The target is a Rieske 2Fe-2S domain-containing protein from Armatimonadota.

Target sequence: MPFSQTEIALKSVNLGSIQQIPPGEGREFAVDGELIAIFHSRNGKTYATQALCPHRQAPLADGLLGGATLQCPYHAWKFDLETGRKLGDDACELDTYAVNLTAAGEIILTL

Starting binder sequence: SALEEAIALYQQALKEYRGSPIGAAKITMRLVGAKVLLYRVTGDEFVLENAKEDLEEFKKRNPGRKAEAREIERLVDNPFDPFDIFDLQ

This is the structural model for those sequences.
């Protein structure tokens, strides 16, 4: 192995079927004592972020989802879910996580 | 804003009541109305497009509720027509 990074303890967790999250919606999951928001976009992709908006702790899972853009539920802040960056300026950035679907449609979150 | 908070509460309520066709229709109507009002105030096309997605999801889940779908569609197709959000349904 060329690097010791292959020994970093990355953890994958199966959160169950994507069908528990209707298209266009997000849902909050508790994973290892952290709250994670999972988004089921109509663009065919799934995204994972921190659960709470850094501005005023608004629950991001209740925001407006369109494509890869998420609008915070309590304020007009919009985020690019691909990068976590706030649109319009660089005042803040969301923590994002790798998330994929299995062939059976199960959500695999990597922390 | 109070309008953005109302939208968030209606979205959460819809998640809880989507299995009740009457409840889902009532909540969807108010959710779309609130988004149309936010669109009027902000000019934010993202919000109006999001409201159109709510209509399409409602039609998909409730194919037999054509009268309610038509009322929701009027809101999204005529975003500057006057209405009172508390008179919806």
């Amino acid at each position: 192995m060329p690097f010791s990074q292959t020994e970093i303890a990355l953890k994958s967790v199966n959160l169950g079927s994507i069908q528990q999250i209707p298209p266009g919606e997000g849902r909050e999951f508790a994973v290892d004592g952290e709250l994670i928001a999972i988004f089921h976009s109509r663009n065919g992709k799934t995204y994972a972020t921190q659960a709470l908006c850094p501005h005023r702790q608004a629950p991001l899972a209740d925001g407006l989802l369109g494509g890869a853009t998420l609008q915070c539920p309590y304020h007009a802040w919009k985020f690019d879910l691909e990068t976590g960056r706030k649109l319009g300026d660089d005042a803040c950035e969301l923590d994002t996580y790798a998330v994929n679907l299995t062939a059976a449609g199960e959500i695999i979150l990597t922390l | 804003s109070a309008l953005e908070e109302a939208i968030a509460l209606y979205q959460q309520a819809l998640k809880e009541y989507r299995g009740s066709p009457i409840g889902a229709a009532k909540i969807t109507m108010r959710l779309v109305g609130a988004k149309v009002l936010l669109y009027r105030v902000t000019g934010d096309e993202f919000v109006l497009e999001n409201a159109k997605e709510d209509l399409e999801e409602f039609k998909k889940r409730n194919p037999g509720r054509k009268a309610e779908a038509r009322e929701i569609e009027r809101l999204v197709d005529n975003p500057f027509d006057p209405f009172d959000i508390f008179d919806l349904q």

Every structure and effect described here came from computational prediction, not from measurement.

## Trial 1: A8K+E53Y

With A8K+E53Y, the binder was predicted to bind far less avidly than the parent, the best design so far. Binder A8, in helix 1, had packed against target Y74, and E53, in helix 3, had formed a salt bridge with target R42. Lysine may have crowded the first site, and tyrosine removed the charge at the second, but no reliable pose emerged to separate these effects.

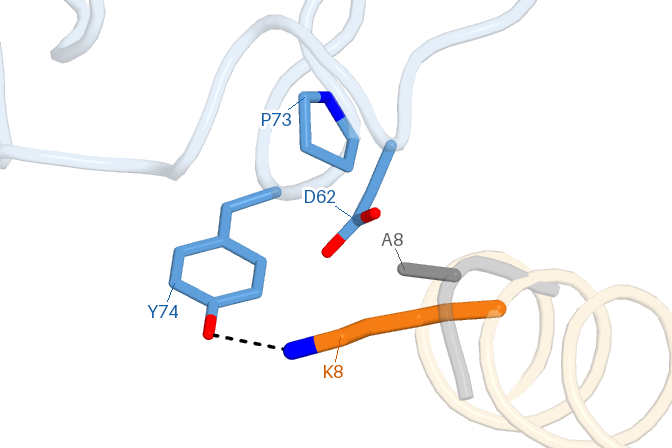
A8K near target D62, P73 and Y74, with the old side chain gray, the new one orange and target residues blue. These views use one predicted model apiece and draw its polar contacts as dashes; some don't hold up in repeat predictions, and the text doesn't count them.

## Trial 2: S1Y+F46H

After S1Y+F46H, the binder showed a large predicted loss in affinity. S1 had only grazed target Y74, whereas F46, in helix 3, had rested on target L64, G66, T69 and K78. The new pose was uncertain, but a smaller, more polar histidine plausibly covered that patch less well.

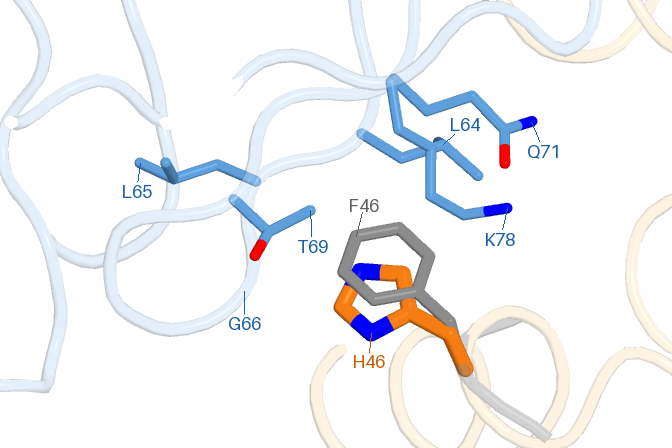
F46H, overlaid on the parent's pose, near target L64, G66, T69 and K78.

## Trial 3: S1F+R18E

The S1F+R18E variant lost modelled affinity. Neither new residue held a steady contact, and the salt bridge from R18, in helix 1, to target E25 disappeared, as expected when an acid replaces a base. Binder K15 also came near the like-charged target R27.

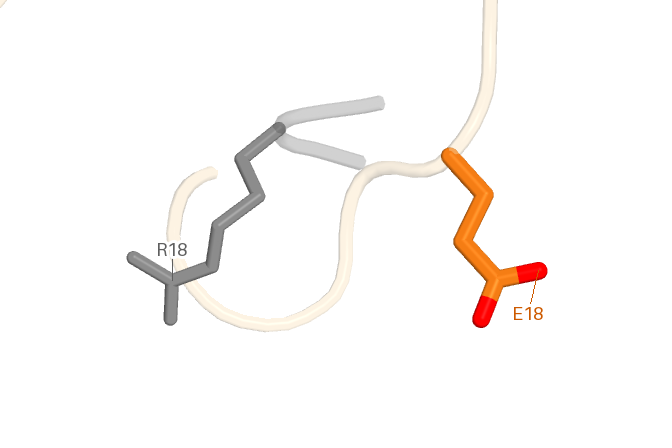
R18E, with the parent overlaid on the new pose and no target residue close enough to draw.

## Trial 4: K35L+R61H

In the predictions, K35L+R61H appeared to compromise binding severely. K35, in helix 2, had packed on target L64, and R61, in helix 3, had brushed target P22. Leucine might seem a natural partner for L64, but no dependable pose was found, and the old contacts do not explain so large a loss.

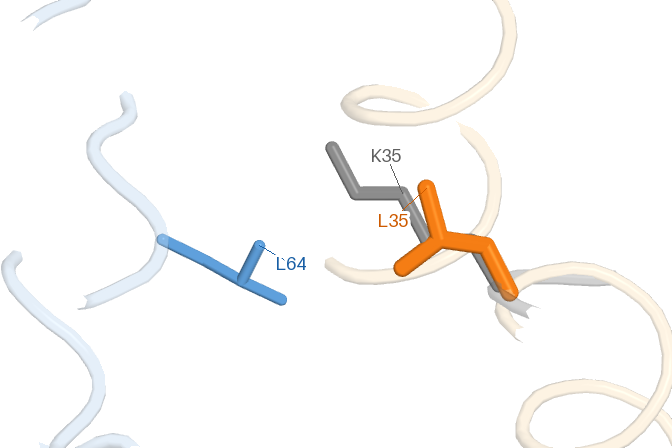
K35L near target L64.

## Trial 5: E4R+K15E

With E4R+K15E, predicted binding was much weaker and the pose unresolved. In helix 1, E4 had skimmed the target around Y74. K15 had packed on target E25, hydrogen-bonded to the G26 and A61 backbones and paired with D62. Reversing its charge in this acidic neighbourhood was the likelier culprit.

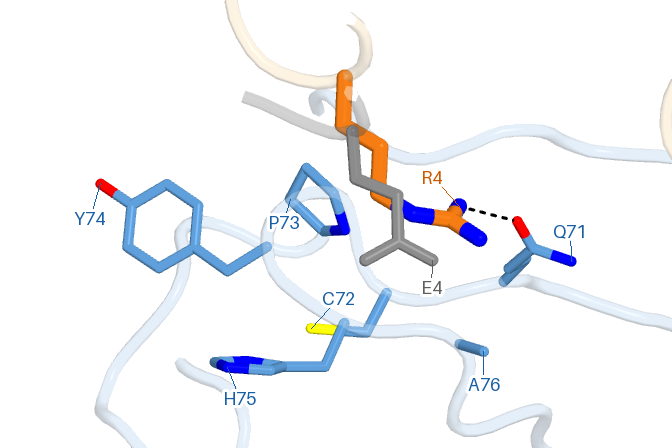
E4R near target Q71 through A76.

## Trial 6: K15R+F46L

After K15R+F46L, computed affinity fell steeply, and the binder could not be placed reliably. Both mutations look conservative. However, arginine's broad tip may not have reproduced lysine's bonds around target D62, and leucine lacked the flat ring that had covered the patch beside target L64.

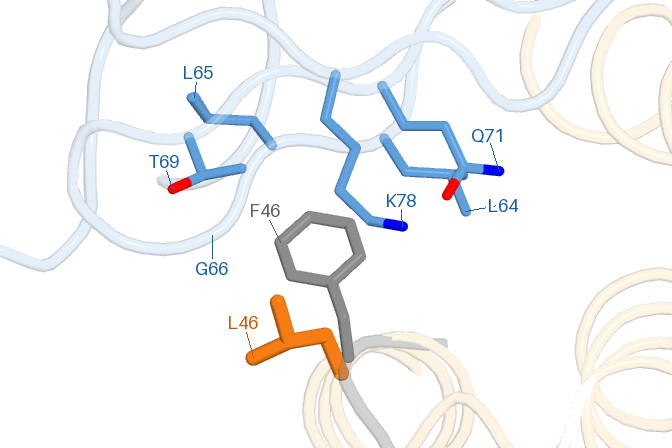
F46L, overlaid on the parent's pose, near target L64, G66, T69 and K78.

## Trial 7: A8L+E53R

The A8L+E53R variant was predicted to lose much of its affinity and had no trustworthy pose. As in trial 1, a larger residue replaced the alanine against target Y74, and target R42 lost an acidic partner, this time to a like charge. Either crowding or repulsion could have been responsible.

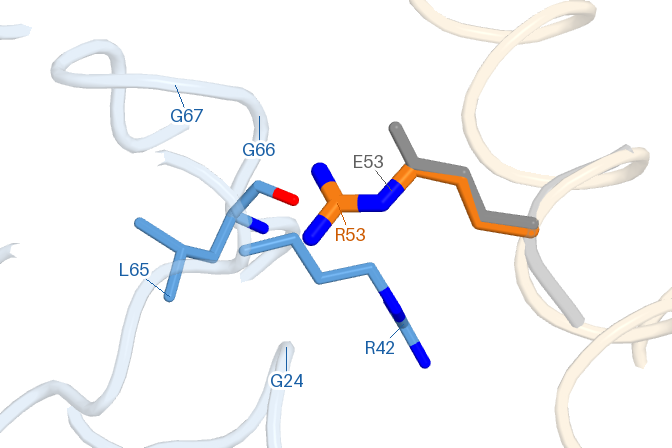
E53R, overlaid on the parent's pose, near target R42, L65 and G66.

## Trial 8: D44N+R70E

D44N+R70E appeared to weaken modelled binding greatly, leaving the pose in doubt. Binder D44, in a loop, had made a salt bridge with target K78, which neutral asparagine could not preserve. R70, in helix 4, had made no lasting target contact.

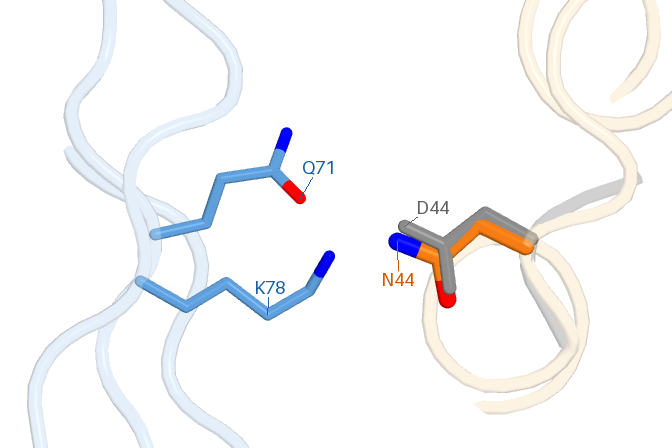
D44N, overlaid on the parent's pose, near target Q71 and K78.

## Trial 9: E4Q+D44N

With E4Q+D44N, the binder was expected to bind far less tightly, again without a clear pose. E4 had been only marginally in contact. Two large losses sharing D44N suggested that the charge facing target K78 mattered, although that mutation was never tested alone.

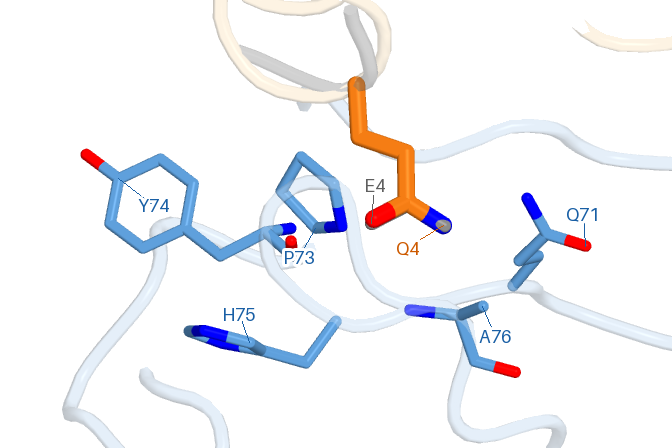
E4Q near target Q71, P73, Y74, H75 and A76.

## Trial 10: R18Y+R61F

After R18Y+R61F, predicted affinity dropped below the parent's. Tyrosine could not supply R18's salt bridge to target E25, while R61 had only a glancing contact with target P22 to lose. The pose was unsettled, but the result agreed with trial 3 in favoring arginine at 18.

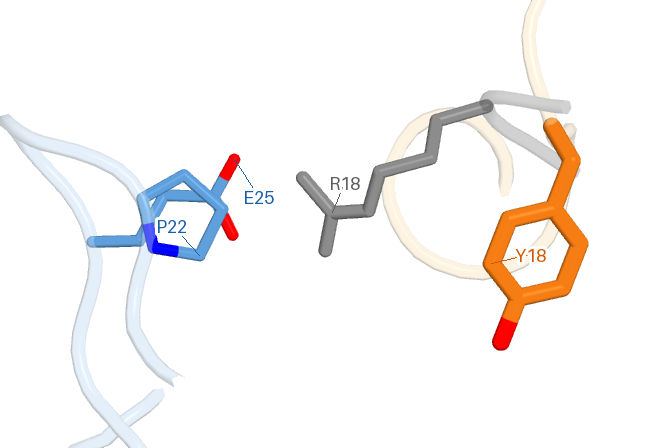
R18Y near target P22 and E25.

## Trial 11: Q11F+G19A

The Q11F+G19A variant made a large gain in predicted affinity and became the parent. Q11, in helix 1, had hydrogen-bonded to the backbone of target D62 and G63. F11 instead packed against target P59, D62, P73 and Y74, where proline and tyrosine rings offer good surfaces for an aromatic side chain.

The pose shifted. Binder I7 now met Y74, and Y10 bonded to the D62 backbone and packed on target L64, while K15 lost its contacts with target E25, G26 and A61. The new packing probably outweighed those losses. Position 19 made no steady contact before or after, though alanine may have helped by stabilizing the helix.

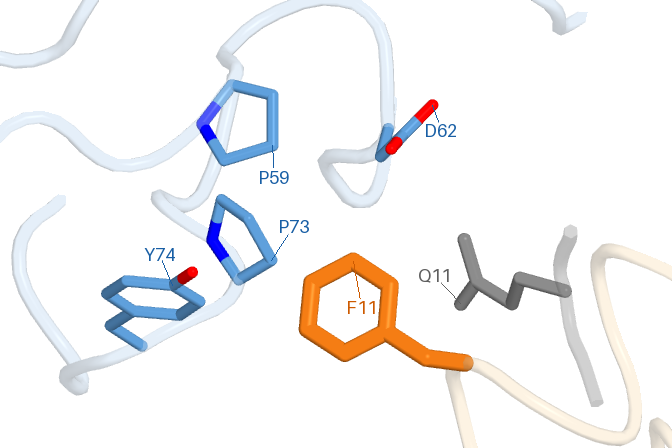
Q11F, with the parent overlaid on the new pose, near target P59, D62, P73 and Y74.

## Trial 12: Y17F+E53Q

Y17F+E53Q appeared neutral in the predictions and was not kept. Either ring at 17, in helix 1, only grazed target E25. Q53 replaced the salt bridge to target R42 with a hydrogen bond, suggesting that in this parent a polar partner could suffice.

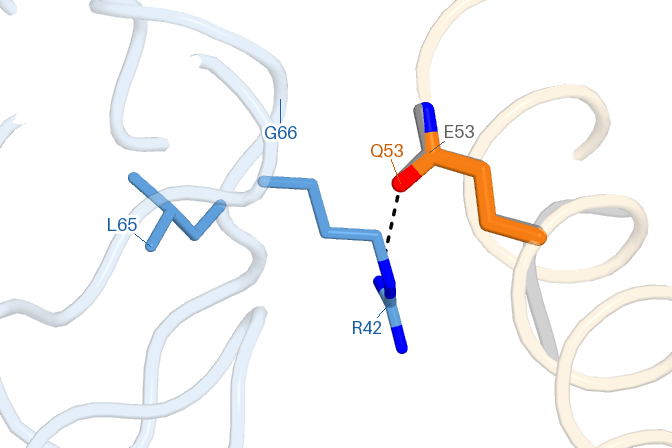
E53Q near target R42, L65 and G66.

## Trial 13: Y17P+G23D

With Y17P+G23D, modelled binding was far weaker. Position 17 lost its light touch on target E25, and loop position 23 stayed out of contact. The pose moved: binder A8 returned to target Y74, and the I7 and Y10 contacts from trial 11 vanished. Proline may have distorted helix 1, which carried them.

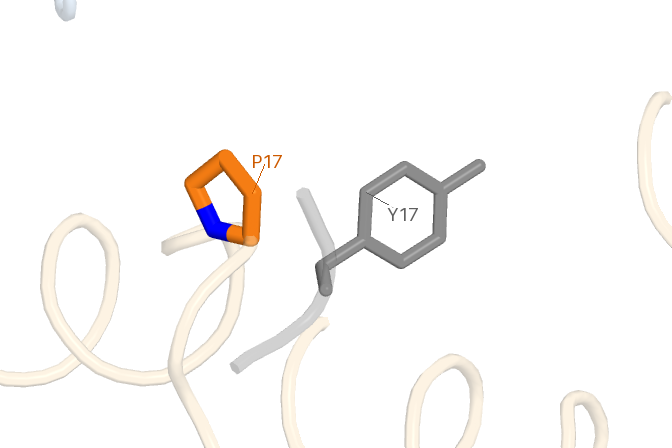
Y17P, with the parent overlaid on the new pose and no target residue within drawing range.

## Trial 14: K35F+N50E

After K35F+N50E, the binder showed a heavy predicted loss and no well-defined pose. K35 now only brushed target L64, but N50, in helix 3, had packed on it and hydrogen-bonded to the target L65 backbone. Glutamate is longer and lacks asparagine's hydrogen-bond donor, so it may have fitted poorly, as may the bulky ring at 35.

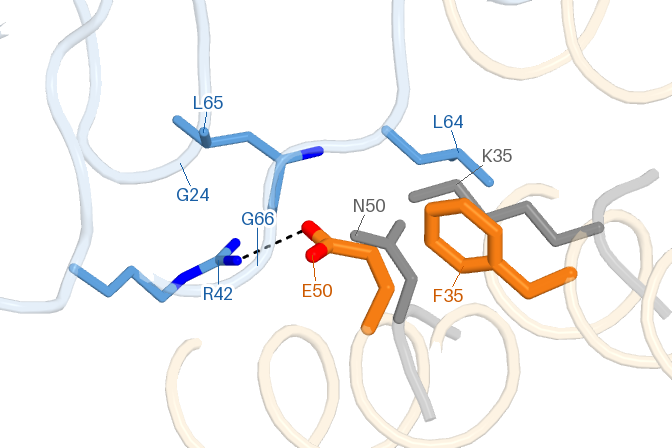
N50E and K35F near target R42, L64, L65 and G66.

## Trial 15: L37V+N62Q

The L37V+N62Q variant gained predicted affinity and became the parent. Neither binder position, 37 in helix 2 or 62 in a loop, touched the target steadily before or after. The contacts did not explain the gain.

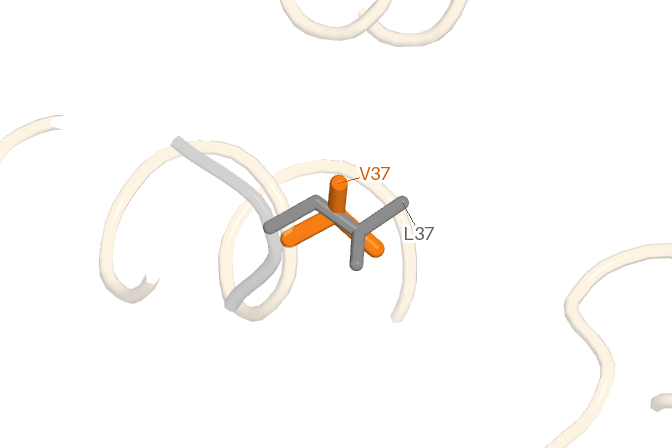
L37V, with no target residue close enough to draw.

## Trial 16: R18E+N50F

R18E+N50F appeared to damage computed binding badly, and no credible pose remained. In this parent, R18 had paired with target E25 and D62, bonded to the G26 and A61 backbones, and packed on R27 despite their like charges. Glutamate would probably be repelled by those acids, and F50 had no side-chain group to bond with the target L65 backbone.

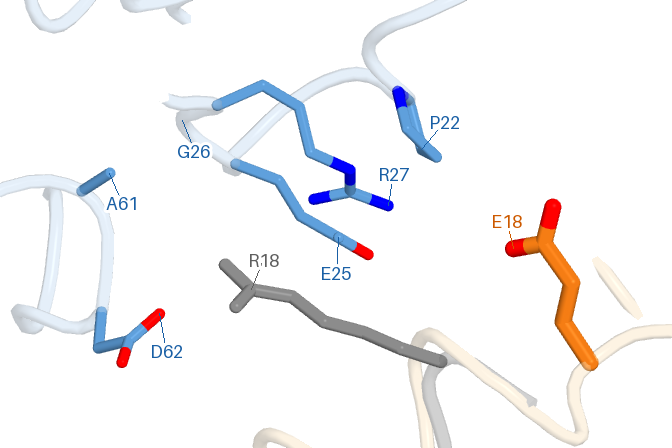
R18E, overlaid on the parent's pose, near target E25, G26, R27, A61 and D62.

## Trial 17: F46L+D54E

With F46L+D54E, the binder was predicted to bind much less avidly. L46 still reached target L64, T69 and K78, but lost G66 and Q71. In the same helix, D54 had grazed target R42, whereas E54 approached the like-charged target E25. Reduced packing and repulsion may both have contributed. Elsewhere, binder E53 packed on R42, and E25 exchanged its salt bridge with R18 for a hydrogen bond with Y17.

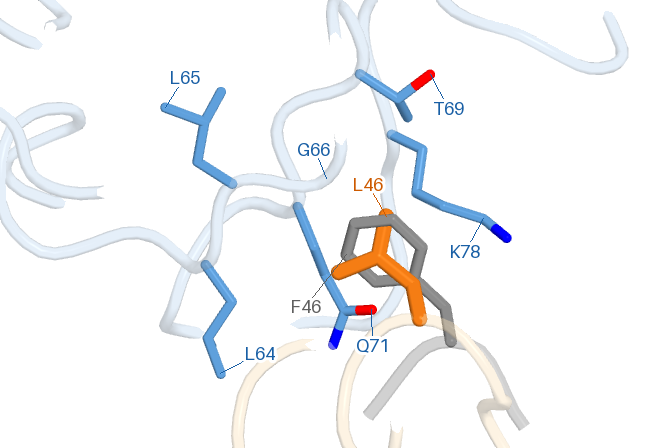
F46L near target L64, G66, T69, Q71 and K78.

## Trial 18: A24N+I27G

After A24N+I27G, the binder showed a predicted gain in affinity, and both mutations were kept. Neither loop position 24 nor helix 2 position 27 made a steady target contact, so any effect was presumably indirect. Target E25 again switched from R18 to Y17, but that swap had also accompanied the loss in trial 17 and did not by itself explain the gain.

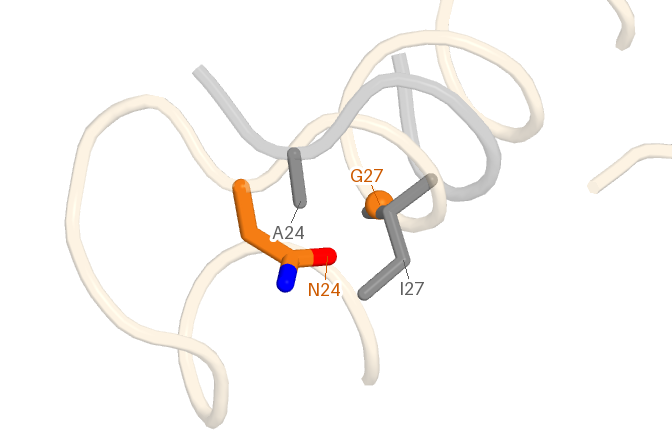
A24N and I27G, with no target residue near enough to show.

## What this target wants from a binder

The best design carried Q11F+G19A+A24N+I27G+L37V+N62Q. It had a confidently modelled interface and was predicted to bind far better than the start.

Final sequence: SALEEAIALYFQALKEYRASPIGNAKGTMRLVGAKVVLYRVTGDEFVLENAKEDLEEFKKRQPGRKAEAREIERLVDNPFDPFDIFDLQ

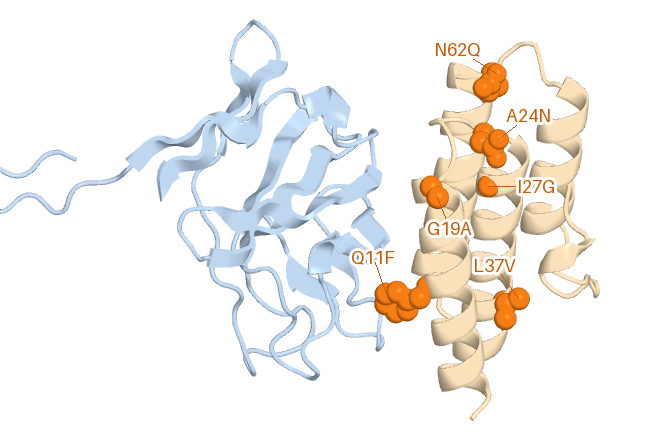
The final complex, with the target pale blue, the binder pale orange and side chains that differ from the start as orange spheres.

Because mutations came in pairs, preferences at single positions remain inferences. On helix 1, the predictions favored an aromatic F11 against target P59, P73 and Y74, supported by nonpolar I7 on Y74, L14 on D62, and Y10 on L64 and the D62 backbone. They also favored a positive R18 reaching target D62 and the G26 and A61 backbones. Nearby, binder Y17 bonded to target E25, though its hydroxyl seemed dispensable in an earlier parent, and binder I22 packed on target P22.

Around target L64, the predictions favored the full ring of F46 and the small amide of N50, with packing from binder K35 and V47. Acidic side chains suited the target's basic residues: D44 faced K78, and E53 and E57 faced R42, although glutamine was tolerated at 53.

The predictions argued against placing acids near target E25 and D62, shrinking F46, neutralizing D44, enlarging N50 or putting proline in helix 1. They also favored some mutations outside the interface, for reasons the contacts left open.